# Reading a minibinder's interface with a bacterial toxin

The starting design is a 94-residue minibinder with no reliably predicted placement on its target, a toxin from a Gammaproteobacteria bacterium. All structures and outcomes here are computed, not measured.

Target: MPSYRLSPEAKKELLTIHAHTQYKWGIQQAQKYIDALEKKCEQLARSPHIGRERPEIKTGYRSITEGKHVIFYRVGDSGIEILRVLHGRMDIEHRMEQL

Starting binder: QRRYFLNPKQQKKLKKAAKDVLSFSLTIDDNDITFAVLRRKGGKLSLKSKTAKNVPKSKRKPALKKLVRKIAKKFKLNEAFVELLEEIVDELLD

The predicted pose of the binder on its target:
Amino acid sequence: MPSYRLSPEAKKELLTIHAHTQYKWGIQQAQKYIDALEKKCEQLARSPHIGRERPEIKTGYRSITEGKHVIFYRVGDSGIEILRVLHGRMDIEHRMEQL
Amino acid sequence: QRRYFLNPKQQKKLKKAAKDVLSFSLTIDDNDITFAVLRRKGGKLSLKSKTAKNVPKSKRKPALKKLVRKIAKKFKLNEAFVELLEEIVDELLD
Repeated sequence: MPSYRLSPEAKKELLTIHAHTQYKWGIQQAQKYIDALEKKCEQLARSPHIGRERPEIKTGYRSITEGKHVIFYRVGDSGIEILRVLHGRMDIEHRMEQL
Repeated sequence: QRRYFLNPKQQKKLKKAAKDVLSFSLTIDDNDITFAVLRRKGGKLSLKSKTAKNVPKSKRKPALKKLVRKIAKKFKLNEAFVELLEEIVDELLD
């Protein structure tokens, strides 16, 4: 069974996304959006190469967009690791350097 | 708006108490407090939250502890995990 794990940063970012979405659009929308992000992560675990390679950030990093966020991940020995979940308008190269 | 997340020491305690819970957060926005739990059960992520609205500062601890217990019942989390969360609430709101 293909699997994914969340980095500590990605866990914090998902909680922040939920809190922000709930504040702006209510709890039902927040749950719906988190469900979409989770579903995309499951898709990546089954088909890890569907995301774009991001060698300008680091060799082996990949990304894919879901809604307003970009999911950064890498393929590991026994599945994928979700590294970050960042808003698409952020300075991504700066934020990824802090890994 | 103020958000609070687990530190690494608290993460380690959480893993021992409840493997299914990946993290939680506290958000305080004016007089509203929100407690959220990120969980993985059966391979599926689940994020549940509860908000207590219009809570004066003097009532934040008991209100947040009530939210913790409501979510713990919904996720069927054991008492040791609930006690860990309540200790963290006491530390955060001192």

Every mutation is in the binder, and each mutant is compared with the best design so far.

## Phenylalanine 24 to methionine, aspartate 29 to asparagine

Neither strand position has dependable contacts yet. What does changing both do?

The mutant comes out ahead in the prediction and is carried forward. Asn29 rests against target Tyr23, while Met24 grazes target Leu15. A neutral amide may suit the tyrosine better than a charge, but neither mutation is tested alone.

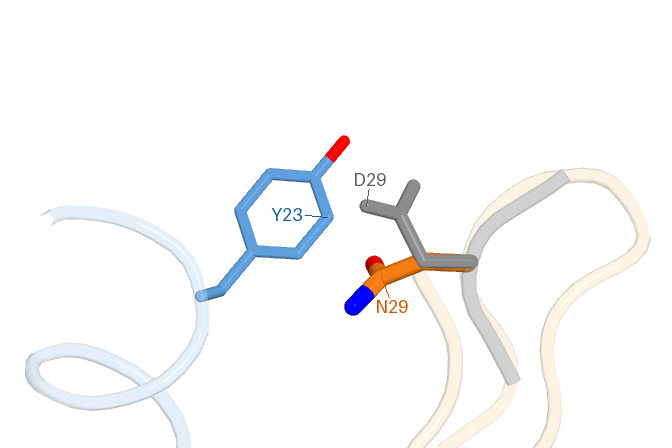
Aspartate 29 to asparagine beside target Tyr23, with the old side chain gray, the new one orange and target residues blue. These views use one predicted model apiece and draw its polar contacts as dashes; the description keeps to bonds found in a majority of the models.

## Leucine 47 to aspartate

Leu47, on the fourth strand, packs against target Leu15, His18 and Ile34. How does an acid fare here?

It underperforms badly in silico, leaving no reliable pose. Burying a charge in this largely hydrophobic patch is probably costly.

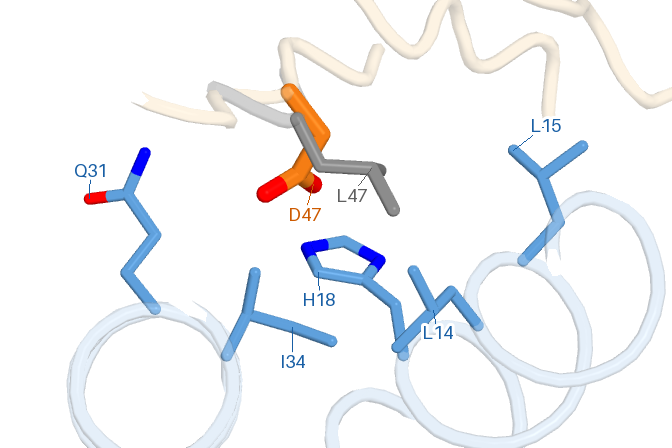
Leucine 47 to aspartate, overlaid on the earlier pose, near target Leu15, His18 and Ile34.

## Leucine 45 to asparagine, leucine 47 to histidine

Leu45 lies against target Leu6 and Glu38, along the strand from Leu47 and its patch. What if both become more polar?

The modelled interface deteriorates sharply, and the placement becomes uncertain. Lost hydrophobic packing is a likely cause.

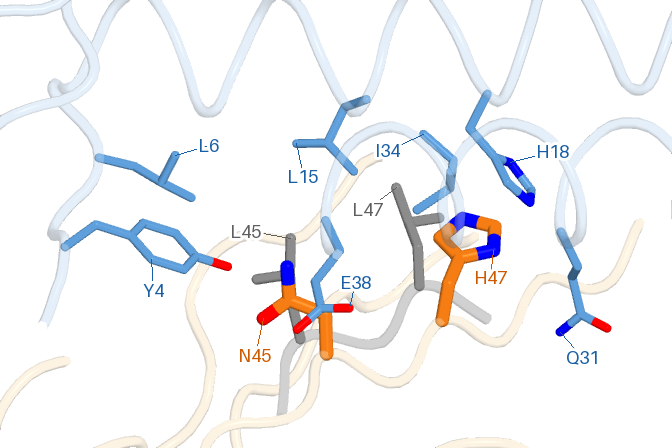
Leucine 45 to asparagine and leucine 47 to histidine, overlaid on the earlier pose, near target Leu6, Leu15 and Ile34.

## Glycine 43 to tyrosine, lysine 44 to arginine

Both fourth-strand residues brush target Glu38, and Gly43 also skims target Glu42. What do larger side chains bring?

This mutant comes out far behind in the prediction, without a trustworthy pose. Such light contacts do not explain it, though the fold may need glycine's flexibility.

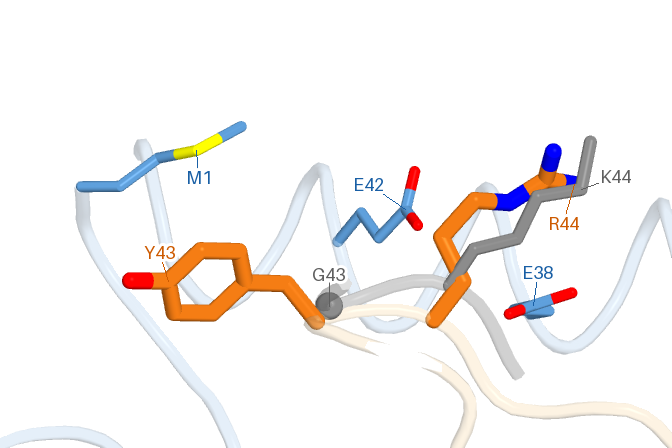
Glycine 43 to tyrosine and lysine 44 to arginine, with target Glu38 and Glu42.

## Phenylalanine 5 to glutamine, leucine 45 to asparagine

Phe5, in a loop, leans on target Lys12 and Leu15, while Leu45 meets target Leu6 and Glu38. How do amides compare?

They underperform in silico. Gln5 makes only glancing contact, and Asn45 hydrogen-bonds to target Tyr4's backbone. Neighbors shift too, with binder Leu38 trading target Leu15 for Leu6. Because a pose survives with Asn45, His47 looks the likelier cause of the earlier collapse.

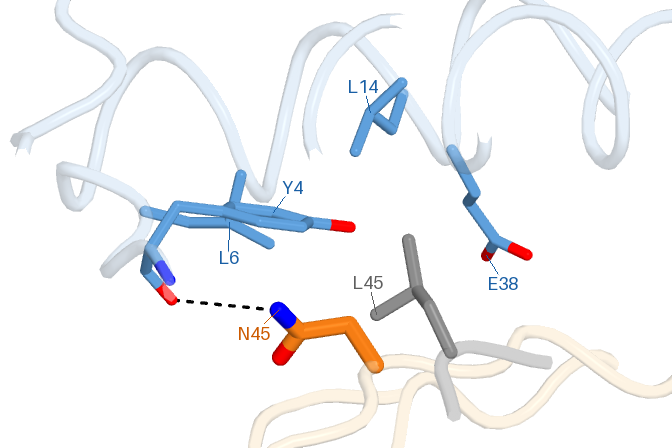
Leucine 45 to asparagine, with target Tyr4, Leu6 and Glu38.

## Leucine 45 to tyrosine, leucine 47 to asparagine

These leucines cover the target from Leu6 to Leu15 and Ile34. What happens with a ring and an amide instead?

The modelled interface deteriorates severely, and no dependable placement remains. Polarity at position 47 is again suspect, although Tyr45's bulk may contribute.

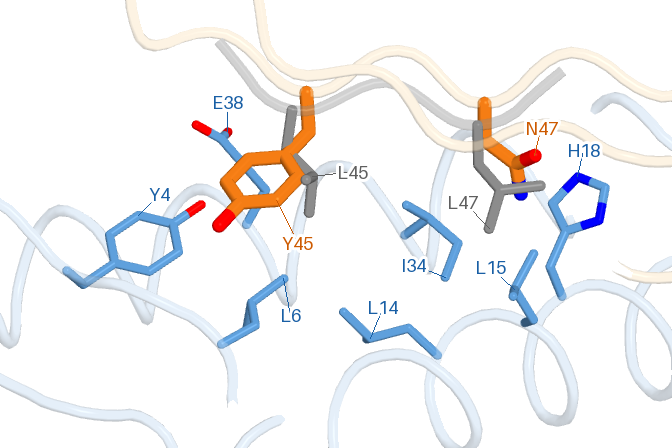
Leucine 45 to tyrosine and leucine 47 to asparagine, overlaid on the earlier pose, near target Leu6, Leu15 and Ile34.

## Phenylalanine 5 to asparagine, lysine 48 to glutamate

Phe5 rests on target Lys12 and Leu15, and Lys48, on the fourth strand, just reaches target Gln31. Where does this pair land?

It comes out behind in the prediction. Neither new residue keeps a lasting target contact, and losing the ring probably matters.

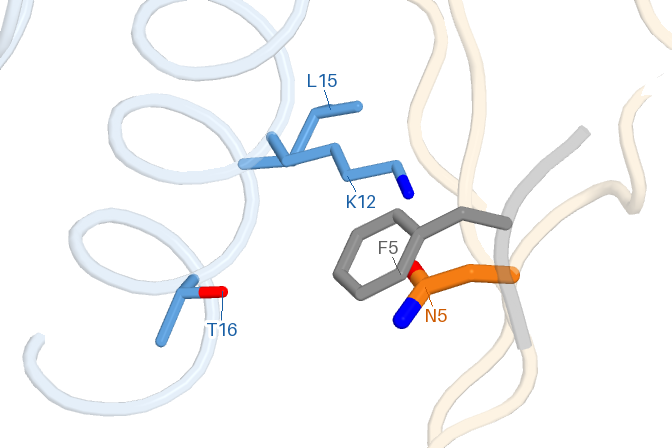
Phenylalanine 5 to asparagine, with target Lys12, Leu15 and Thr16.

## Phenylalanine 5 to histidine

How does a smaller, polar ring compare with Phe5 against target Lys12 and Leu15?

The mutant underperforms in silico. His5 still packs on Lys12 but no longer on Leu15. This lone mutation suggests that the position needs a hydrophobic surface, as well as a ring's shape.

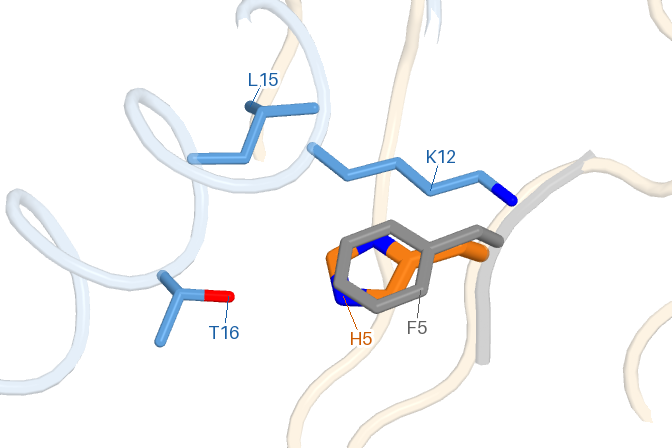
Phenylalanine 5 to histidine, with target Lys12, Leu15 and Thr16.

## Threonine 27 to phenylalanine

Thr27, on the second strand, only grazes target Ala19. What does a large aromatic do here?

The modelled interface improves greatly, and this becomes the best design so far. Phe27 spreads over target Leu15, Thr16 and Ala19, probably filling room beside the small alanine. Binder Asp32 gains a hydrogen bond to target Tyr23 and binder Thr34 settles on Ala19, although Phe5 leaves Leu15.

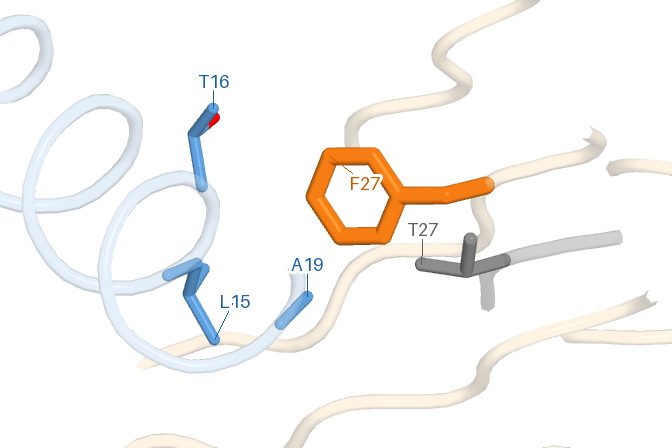
Threonine 27 to phenylalanine, with target Leu15, Thr16 and Ala19.

## Serine 23 to isoleucine

Ser23, on the same strand, lightly touches target Leu15. What follows from adding hydrophobic bulk?

The mutant falls far behind in the prediction. Ile23 packs against target Lys12 and Leu15, but binder Phe27 loses Leu15. The new contact seems to displace a more valuable one.

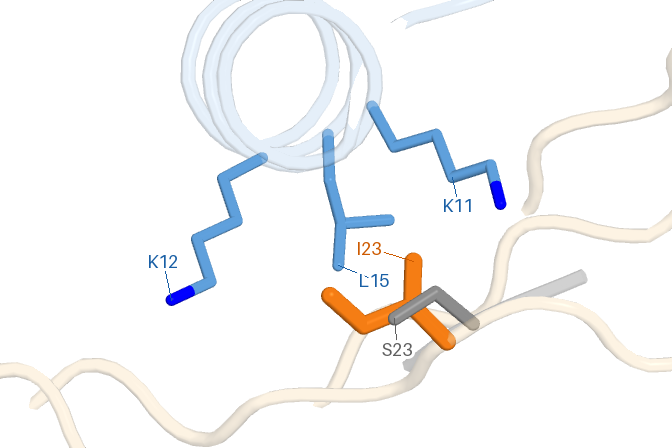
Serine 23 to isoleucine, with target Lys11, Lys12 and Leu15.

## Arginine 3 to leucine, threonine 34 to leucine

Arg3, on the first strand, brushes target Thr16, while Thr34, on the third, sits on target Ala19. How do leucines perform?

They underperform by a wide margin in silico. Leu3 packs on Thr16, and Leu34 on Ala19 and target Gln22. Binder Phe27 slides from target Leu15 and Thr16 toward Tyr23, and binder Asp32 loses its hydrogen bond there. Crowding by either leucine could be responsible.

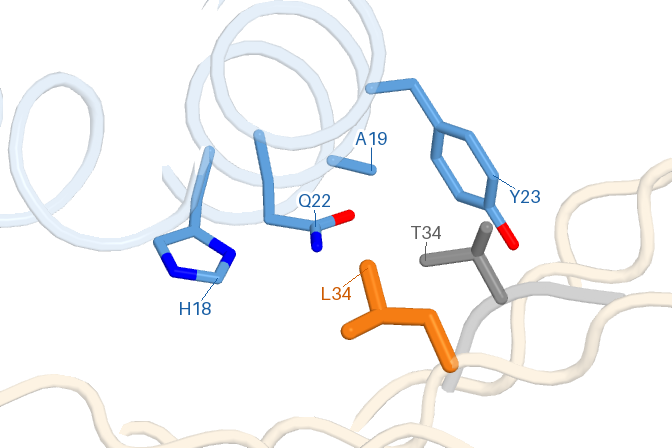
Threonine 34 to leucine, with target Ala19, Gln22 and Tyr23.

## Leucine 47 to glutamine

Leu47 now nestles among target Leu14, Leu15, His18 and Ile34, its backbone hydrogen-bonded to His18. What about a neutral residue of similar size?

The modelled interface deteriorates drastically, and the pose becomes unreliable. Even uncharged polarity appears unwelcome in this patch.

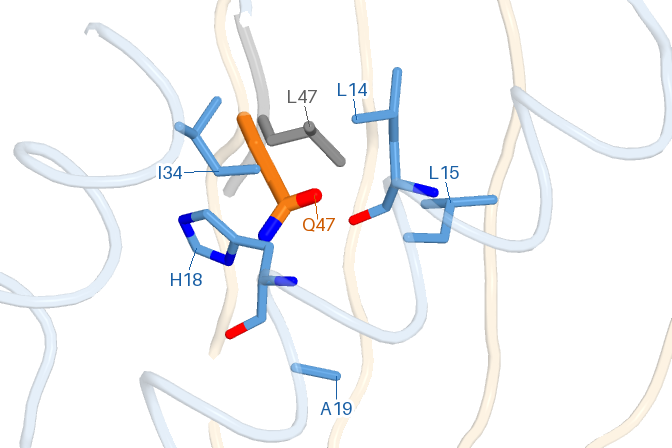
Leucine 47 to glutamine, overlaid on the earlier pose, near target Leu14, Leu15, His18 and Ile34.

## Serine 25 to glycine, lysine 48 to tyrosine

Ser25, on the second strand, packs against target Leu15, and Lys48 skims target His18. What comes of shrinking one and making the other aromatic?

The mutant outperforms the best design so far in silico and replaces it. Tyr48 lies against target Ile27. Gly25 hardly meets Leu15, but binder Phe5 regains it. Either the added packing or the freed space could explain the gain.

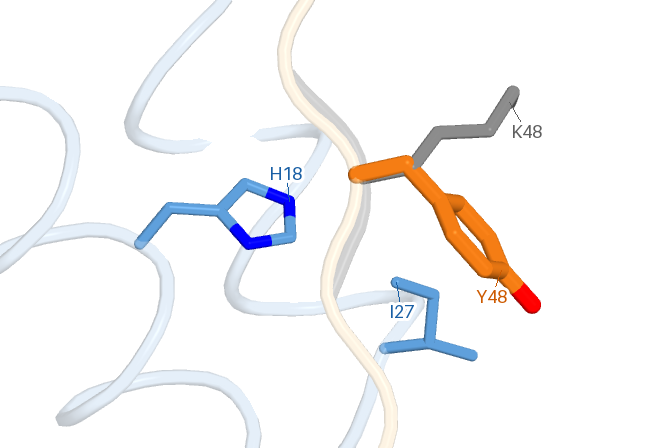
Lysine 48 to tyrosine, with target His18 and Ile27.

## Arginine 40 to isoleucine

Arg40, on the third strand, rests on target Tyr4 and hydrogen-bonds to its backbone. How much does that matter?

The mutant comes out about level in the prediction and is not kept. Ile40 merely brushes target Met1 and Pro2, so the Tyr4 contact seems dispensable.

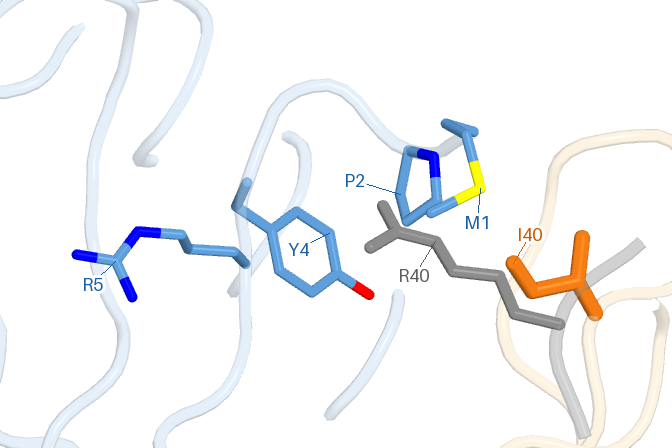
Arginine 40 to isoleucine, with target Met1, Pro2 and Tyr4.

## Asparagine 78 to serine

Asn78 sits in a loop without lasting target contact. What effect does serine have?

The modelled interface holds roughly steady, and Asn78 stays. Ser78 is likewise out of reach, though binder Ser23 now packs on target Lys11.

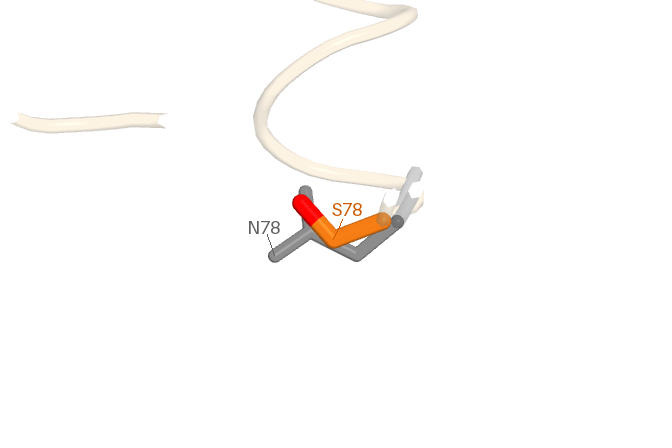
Asparagine 78 to serine, with no target residue near enough to draw.

## Asparagine 29 to tyrosine, serine 49 to valine

Asn29 packs against and hydrogen-bonds to target Tyr23, while Ser49, on the fourth strand, hydrogen-bonds to target His18 and Gln22. How do more hydrophobic replacements fare?

They come out far behind in the prediction. Tyr29 covers target Ala19, His20 and Tyr23, and Val49 touches His18, but both positions lose their hydrogen bonds. Binder Asp30 takes over Asp32's bond to Tyr23, and binder Thr34 and Leu47 lose some packing. This polar region probably favors hydrogen bonding over bulk.

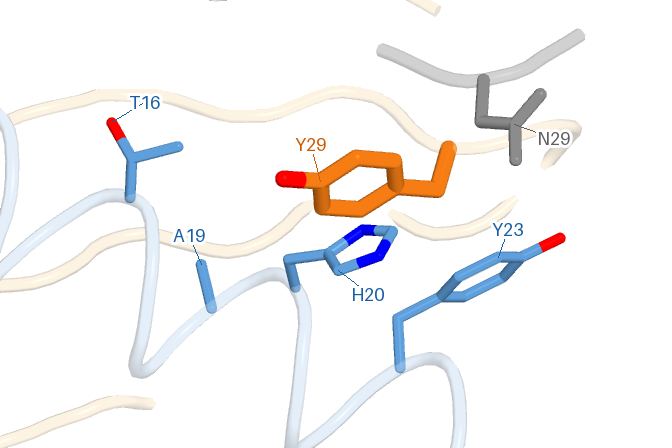
Asparagine 29 to tyrosine, with target Ala19, His20 and Tyr23.

## What this target wants

The best design overall carries Met24, Gly25, Phe27, Asn29 and Tyr48. It comes out far ahead of the start in the prediction, with a confidently modelled interface.

Final binder: QRRYFLNPKQQKKLKKAAKDVLSMGLFINDNDITFAVLRRKGGKLSLYSKTAKNVPKSKRKPALKKLVRKIAKKFKLNEAFVELLEEIVDELLD

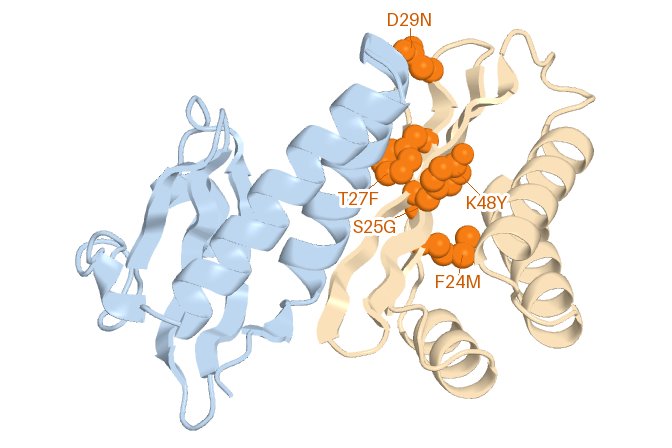
The final complex, with the target pale blue, the binder pale orange and side chains that differ from the start as orange spheres.

The predictions favor hydrophobic cover around target Leu15. Binder Leu47 fills the patch toward target Leu14, His18 and Ile34, Phe27 spans target Leu15 to Ala19, and Phe5 reaches target Lys12. Binder Leu38, Leu45 and Tyr48 extend the packing, though their separate contributions are unresolved.

Around target His18, Gln22 and Tyr23, the favored design offers compact hydrogen-bonding side chains: Asn29, Asp32, Ser49 and Thr51. Binder positions 40 and 78 tolerate the changes tried.

The predictions argue against polar residues at binder positions 47 and 5 and against bulk at 23. Paired mutations also caution against enlarging Thr34 or Gly43. New contacts appear to help only when the existing packing and hydrogen bonds largely survive.